# Substitutions in an antibody Fv against an HPr domain-containing protein

The binder covers a largely helical surface of an HPr domain-containing protein from Eubacteriales, where nonpolar side chains lie among a glutamine, arginines and glutamates. All structures and effects described here come from computational prediction, and real binding may differ.

Target sequence: MSKKELVVGTSLVERPIAMLVQTAGRYASELHLQMDNKNINLKSIMGVISIGNLVGHDVVISADGPDEEEALEAIVEFLS

Starting antibody Fv: VH: QVQLQQSGPELVKPGASVKMSCKASGYTFTDYFLGWVKQRTGQGLEWIGEINPYNGRAYYNEKFKDKATLTADKSSNTAYMQLSSLTSEDSAVYFCARLSVTDTESIDYWGQGTTVTVSS VL: DIELTQSPASLSASVGETVTITCRASGNIDNYLAWYQQKQGKSPQLLVYKASNLADGVPSRFSGSGSGTQYSLKINSLQPEDFGSYYCQHSSQSPPLTFGGGTKLEIK

Numbering is sequential along each chain. At the start, the heavy-chain loops reach target Arg15, Pro16, Met19, Gln22, Arg26, Tyr27, Ala74 and Glu77, while the third light-chain loop meets target Arg26 and Lys43. Each variant is built on and compared with the incumbent, the best design so far.

## Light-chain Ser94Glu

Ser94, in the third light-chain loop, has no steady target contact. If the binder carried glutamate here, would its predicted binding get stronger?

Yes, it would, and the substitution is kept. Glu94 also lacks a steady partner, but heavy-chain Asn52, Tyr54 and Glu105 now rest against target Met19, Glu14 and Gln22, respectively. The benefit may be indirect.

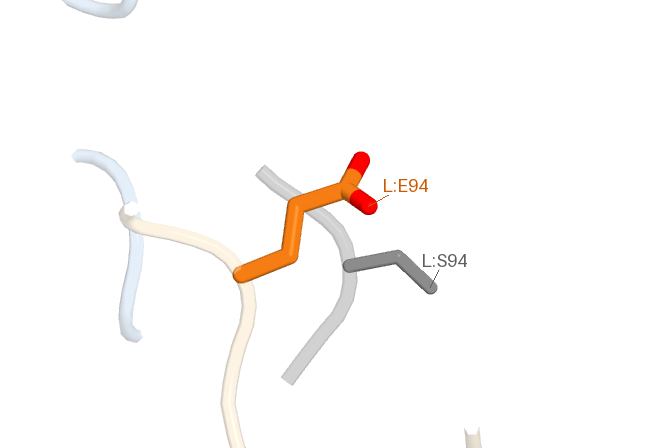
Light-chain Ser94Glu, old side chain gray and new orange, with no target residue (blue in close-ups) near enough to draw. Each close-up shows one of several predicted models, with close polar atoms joined by dashes; a bond that most other predictions lack is treated as absent in the text.

## Heavy-chain Glu50Gln + Tyr59Glu

In the second heavy-chain loop, Glu50 forms a salt bridge with target Arg26, while Tyr59 lies against that arginine and hydrogen-bonds to target Tyr27. Is predicted binding preserved, improved or reduced following these substitutions?

Greatly reduced, with no reliable bound arrangement. Losing the salt bridge and the ring together probably undermines the hold on Arg26.

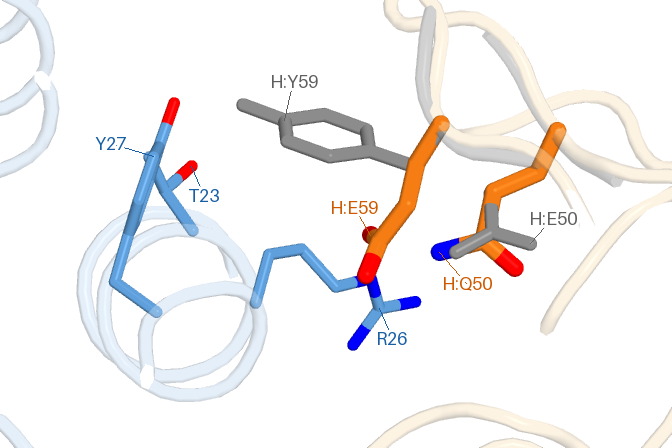
Heavy-chain Glu50Gln + Tyr59Glu, overlaid on the earlier pose beside target Thr23, Arg26 and Tyr27.

## Heavy-chain Asn52Phe

Heavy-chain Asn52 sits against target Met19. Does phenylalanine here raise predicted binding?

It doesn't; it lowers it sharply, and the binder cannot be placed with confidence. The ring may be too bulky for this space, although methionine is usually an agreeable neighbour.

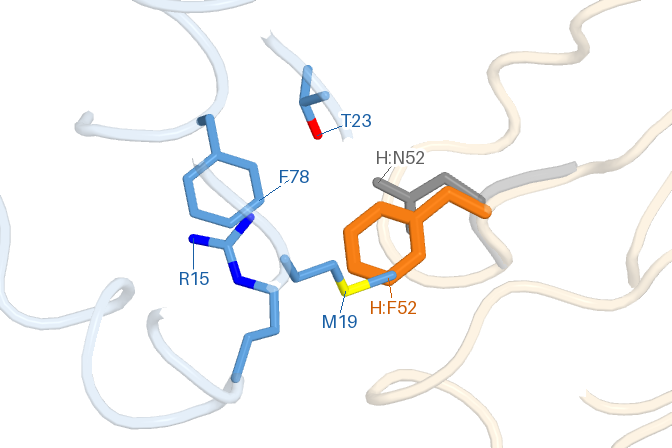
Heavy-chain Asn52Phe, overlaid on the earlier pose beside target Arg15, Met19, Thr23 and Phe78.

## Heavy-chain Tyr32Phe + Tyr59Phe + Val101Asp

Heavy-chain Tyr32 grazes target Met19, Tyr59 hydrogen-bonds to target Tyr27, and Val101 brushes target Ala18 and Gln22. How do these substitutions affect the computed favourability of binding?

It goes far down. Phe59 keeps its packing but loses the hydrogen bond. Heavy-chain Thr104 replaces Glu105 against target Gln22, and heavy-chain Tyr54 stops packing against target Glu14. The missing hydroxyl or the new charge near Ala18 could be responsible.

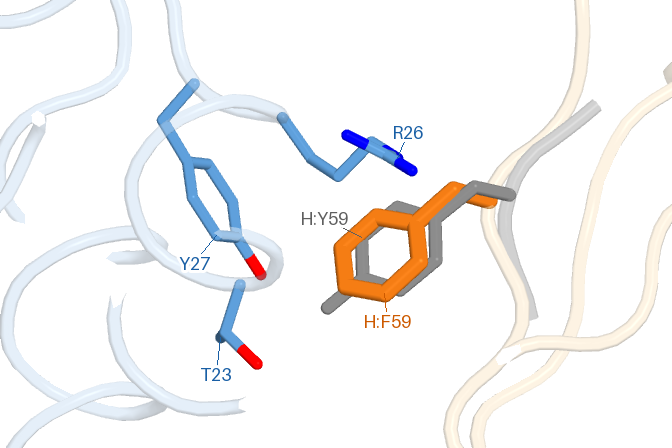
Heavy-chain Tyr59Phe with target Thr23, Arg26 and Tyr27.

## Heavy-chain Tyr59Lys + light-chain Gln93Lys

Heavy-chain Tyr59 rests on target Arg26 and Tyr27, while light-chain Gln93 skims target Val21, Gly25 and Lys43. With lysine at both positions, would modelled binding get stronger?

No, it would weaken greatly, leaving no dependable pose. Positive charges near Arg26 and Lys43 may be repelled, compounding the loss of the ring.

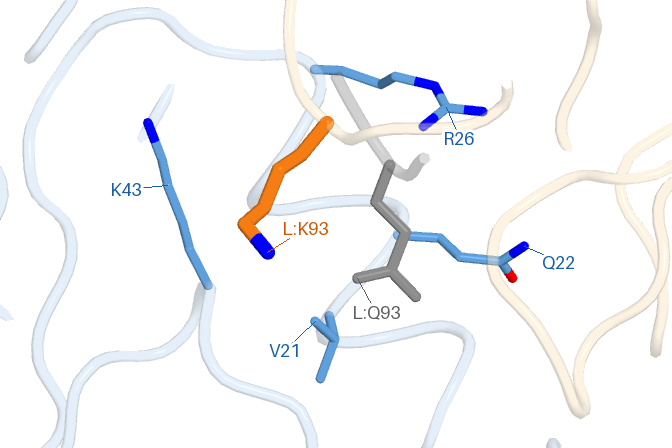
Light-chain Gln93Lys, overlaid on the earlier pose beside target Val21, Gln22, Arg26 and Lys43.

## Heavy-chain Phe33Gly + Asn55Gly + Tyr59Glu

Heavy-chain Phe33 covers target Met19 and Gln22, Asn55 grazes target Glu77, and Tyr59 engages target Arg26 and Tyr27. Is expected binding preserved, improved or reduced after these substitutions?

Severely reduced, and the binder's placement is uncertain. Removing both rings probably strips away packing, while the glycines may loosen the loops.

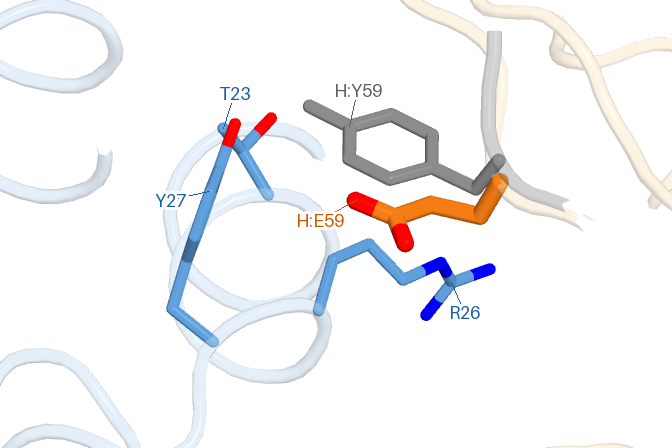
Heavy-chain Tyr59Glu, overlaid on the earlier pose beside target Thr23, Arg26 and Tyr27.

## Heavy-chain Asp31Asn + light-chain Gln93Phe

Asp31, in the first heavy-chain loop, leans on target Pro16, and light-chain Gln93 only skims target Val21, Gly25 and Lys43. Does this pair raise predicted binding?

It does, and both substitutions join the incumbent. Asn31 keeps Pro16 and hydrogen-bonds to the backbone of target Glu14. Phe93 settles against target Val21, Gln22 and Ile45, with a backbone hydrogen bond to Arg26. Heavy-chain Asn55 and Glu105 gain hydrogen bonds to target Glu77 and Gln22, respectively, while heavy-chain Asn52 and Tyr54 release target Met19 and Glu14. Covering nonpolar surface with a ring plausibly helps, though neither substitution is tested alone.

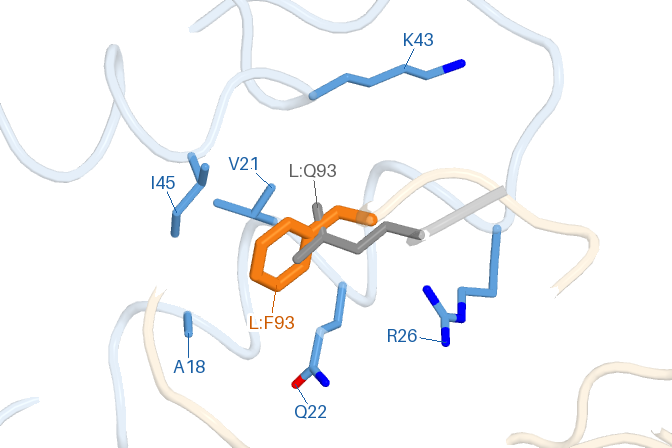
Light-chain Gln93Phe with target Val21, Gln22, Arg26 and Ile45.

## Heavy-chain Tyr59His + light-chain Phe93Leu

Heavy-chain Tyr59 hydrogen-bonds to target Tyr27, and light-chain Phe93 covers target Val21, Gln22 and Ile45. How is the modelled favourability of binding affected by this pair?

It drops steeply. His59 retains packing without the hydrogen bond, and Leu93 makes only glancing contacts. Heavy-chain Glu105 loses its bond to target Gln22, and light-chain Pro95 leaves target Arg26. Both replacements may be too short.

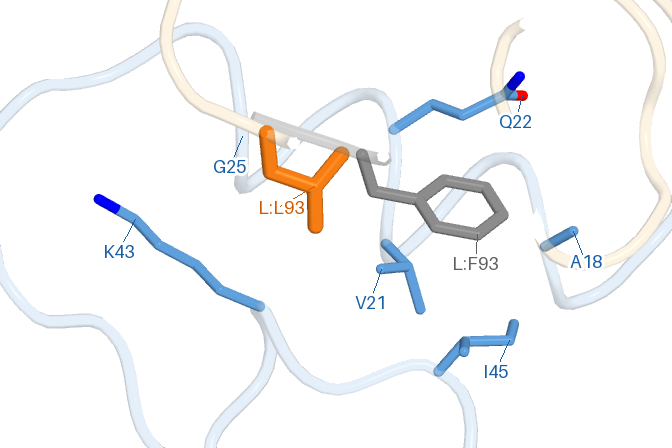
Light-chain Phe93Leu with target Val21, Gln22, Gly25, Lys43 and Ile45.

## Heavy-chain Ser100Leu + Thr102Val

In the third heavy-chain loop, Ser100 makes a backbone hydrogen bond to target Gln22, and Thr102 brushes target Ala18 and Ile45. Would these nonpolar replacements strengthen predicted binding?

No, it would weaken markedly. Neither new residue holds a steady contact, perhaps because the loop changes shape.

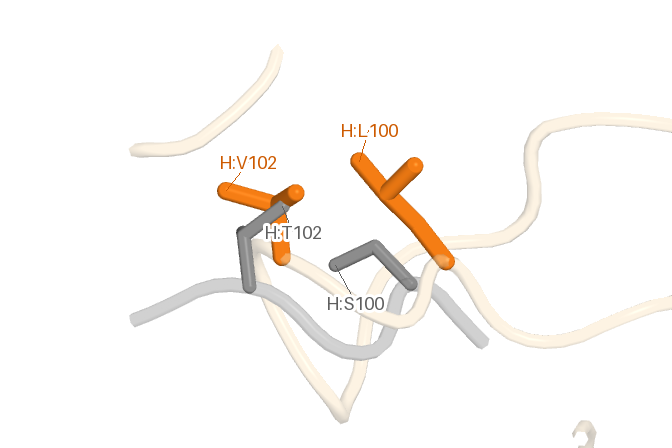
Heavy-chain Ser100Leu + Thr102Val, with no target residue near enough to draw.

## Heavy-chain Thr30Ile + Ser100Arg + light-chain Phe93Leu

Heavy-chain Thr30 grazes target Met19, Ser100 bonds to target Gln22, and light-chain Phe93 spans target Val21, Gln22 and Ile45. Is computed binding preserved, improved or reduced in this variant?

Much reduced. Ile30 and Arg100 keep the old contacts, but Leu93 retains only Val21. Losing the ring is a plausible cause, even though heavy-chain Asp103 picks up target Ile45.

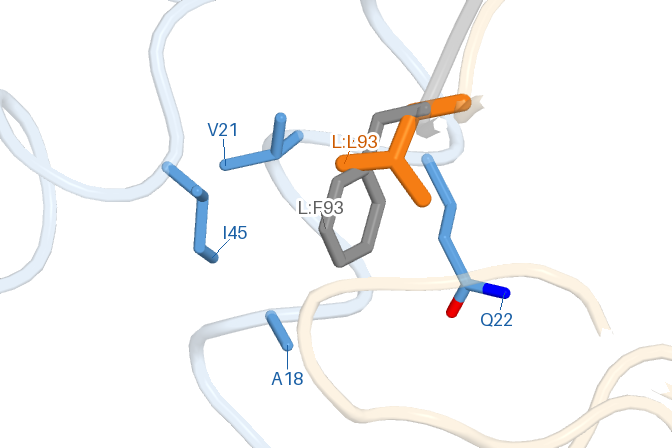
Light-chain Phe93Leu with target Ala18, Val21, Gln22 and Ile45.

## Heavy-chain Leu99Glu + Asp103Tyr

Heavy-chain Leu99 lightly meets target Gln22 and Arg26, and Asp103 skims target Ile45 and Ile49. Do these substitutions raise expected binding?

They don't; they lower it greatly, and no trustworthy pose emerges. The faint original contacts do not explain so large a loss.

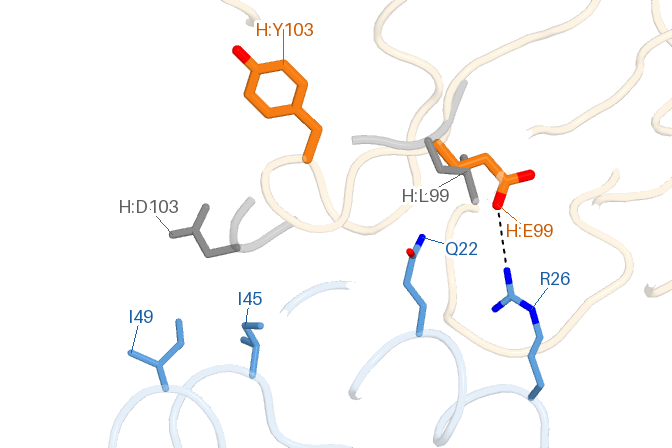
Heavy-chain Leu99Glu + Asp103Tyr with target Gln22, Arg26, Ile45 and Ile49.

## Heavy-chain Phe33Trp + Tyr54Phe + Tyr59Trp

Heavy-chain Phe33 contacts target Met19 and Gln22, Tyr54 meets target Arg15, and Tyr59 engages target Arg26 and Tyr27. How does exchanging these rings affect the predicted favourability of binding?

It goes down. Trp33 trades Met19 for Arg26, Phe54 adds target Glu77, and Trp59 lacks the hydrogen bond to Tyr27. Heavy-chain Arg57 shifts from target Ala74 and Glu77 to Tyr27 and Glu70. Larger rings may push their neighbours into a poorer arrangement.

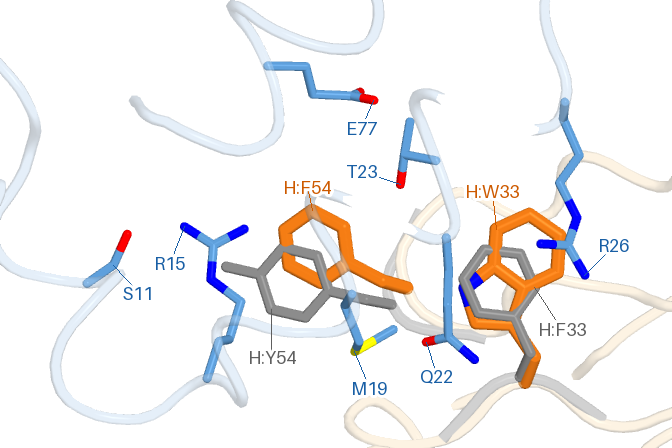
Heavy-chain Phe33Trp + Tyr54Phe with target Arg15, Met19, Gln22, Arg26 and Glu77.

## Heavy-chain Tyr54Ser + Ser100Asn

Heavy-chain Tyr54 lies against target Arg15, and Ser100 bonds through its backbone to target Gln22. If the binder carried this pair, would modelled binding get stronger?

No, it would become far weaker, with no settled pose. Serine probably cannot replace the ring against Arg15, though Asn100 may contribute.

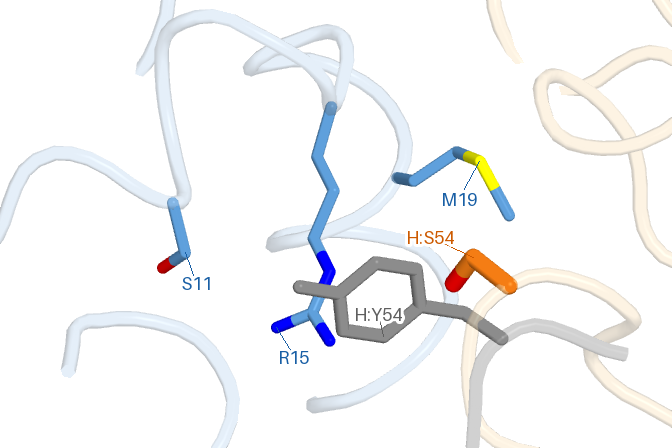
Heavy-chain Tyr54Ser with target Ser11, Arg15 and Met19.

## Heavy-chain Asp103Val

Heavy-chain Asp103 just reaches target Ile45 and Ile49. Is predicted binding preserved, improved or reduced with valine here?

Reduced. Valine makes the same marginal contacts, so these leave the loss unexplained. Aspartate may better suit the loop's shape or its exposure to water.

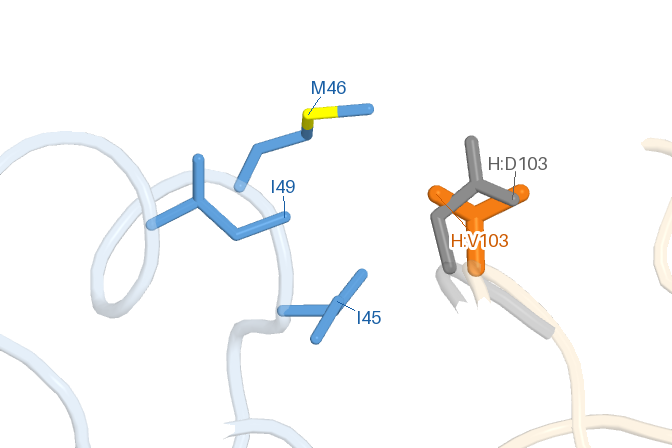
Heavy-chain Asp103Val with target Ile45, Met46 and Ile49.

## Heavy-chain Asn55Asp + Ser100Thr + light-chain Tyr32Ala

Heavy-chain Asn55 and Ser100 hydrogen-bond to target Glu77 and Gln22, respectively, while light-chain Tyr32 brushes target Ile45. Does this combination raise computed binding?

It does, and the variant becomes the incumbent. Asp55 puts a like charge near Glu77, normally a penalty, and neither Thr100 nor Ala32 has a steady contact. Heavy-chain Val101, however, moves from target Pro16 onto Ala18 and Gln22. That repacking may explain the gain, but no single substitution can be credited.

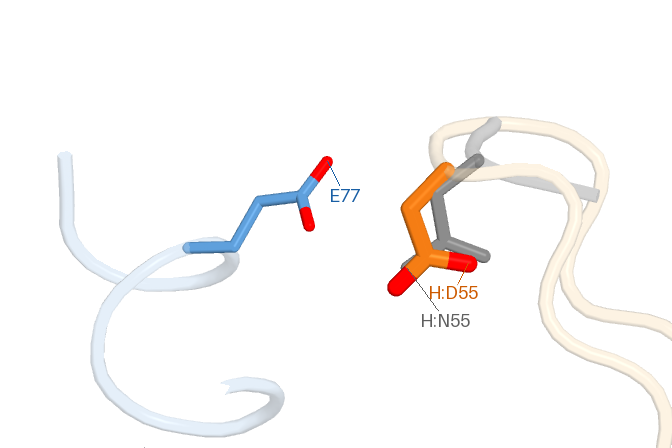
Heavy-chain Asn55Asp with target Glu77.

## Heavy-chain Arg57Asn + light-chain Pro95Thr

Heavy-chain Arg57 rests on target Ala74 and forms a salt bridge with Glu77, while light-chain Pro95 meets target Arg26. How is the expected favourability of binding affected by this pair?

It falls. Asn57 only grazes the target, and Thr95 has no steady contact. Heavy-chain Phe33 gains target Arg26 and light-chain Glu94 gains target Lys43, apparently too little to offset the lost salt bridge and packing.

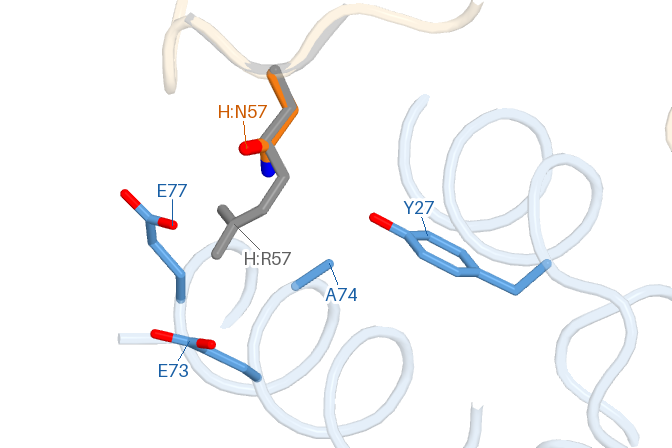
Heavy-chain Arg57Asn with target Tyr27, Glu73, Ala74 and Glu77.

## Heavy-chain Leu99Phe + light-chain Phe93Leu

Heavy-chain Leu99 skims target Gln22 and Arg26, and light-chain Phe93 covers target Val21, Gln22 and Ile45. Would swapping these side chains strengthen predicted binding?

No, it would weaken greatly. Both new residues touch the target only lightly. Heavy-chain Val101 slips from target Ala18 and Gln22 back to Pro16, although heavy-chain Phe33 and Thr100 gain contacts. A ring at heavy-chain position 99 seemingly cannot make up for the one removed.

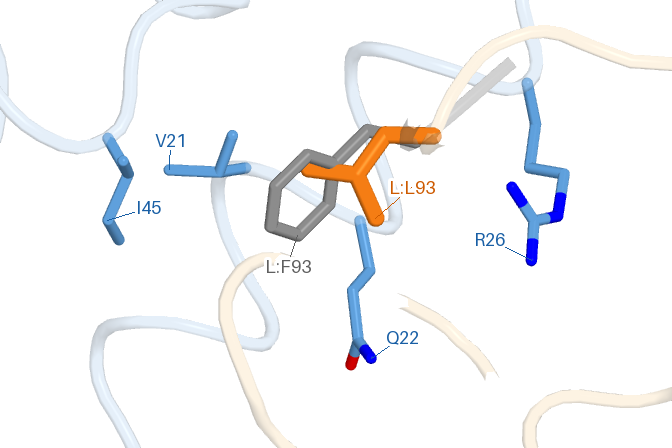
Light-chain Phe93Leu with target Val21, Gln22, Arg26 and Ile45.

## The resulting design and what the target wants

The best design carries heavy-chain Asp31Asn + Asn55Asp + Ser100Thr and light-chain Tyr32Ala + Gln93Phe + Ser94Glu. It is predicted to bind far better than the start, with a confidently modelled interface.

Final sequence: VH: QVQLQQSGPELVKPGASVKMSCKASGYTFTNYFLGWVKQRTGQGLEWIGEINPYDGRAYYNEKFKDKATLTADKSSNTAYMQLSSLTSEDSAVYFCARLTVTDTESIDYWGQGTTVTVSS VL: DIELTQSPASLSASVGETVTITCRASGNIDNALAWYQQKQGKSPQLLVYKASNLADGVPSRFSGSGSGTQYSLKINSLQPEDFGSYYCQHSSFEPPLTFGGGTKLEIK

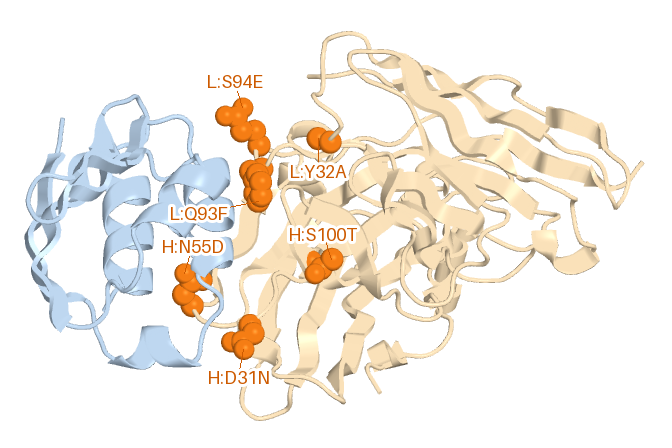
The final complex, target pale blue and binder pale orange, with side chains that differ from the start as orange spheres.

The predictions favour a binder that surrounds target Gln22 and Arg26 with acids and rings. Heavy-chain Glu50 and Glu105 form salt bridges with the arginine, and Glu105 also hydrogen-bonds to the glutamine. Light-chain Pro95 and heavy-chain Tyr59 lie against the arginine, with the tyrosine also hydrogen-bonding to target Tyr27.

Nonpolar side chains are favoured alongside: light-chain Phe93 on target Val21 and Ile45, heavy-chain Phe33 on target Met19, and heavy-chain Val101 on target Ala18. Heavy-chain Asn31, Tyr54 and Arg57 complete the interface at target Pro16, Arg15 and Glu77, respectively, the last through a salt bridge.

The predictions disfavour every variant that replaces heavy-chain Phe33, Tyr59 or Leu99, or puts leucine at light-chain position 93, although those changes always come with others. The substitutions disfavoured on their own are a bulky phenylalanine at heavy-chain position 52 and valine at heavy-chain position 103, so a nonpolar neighbour on the target is not reason enough to add a nonpolar side chain.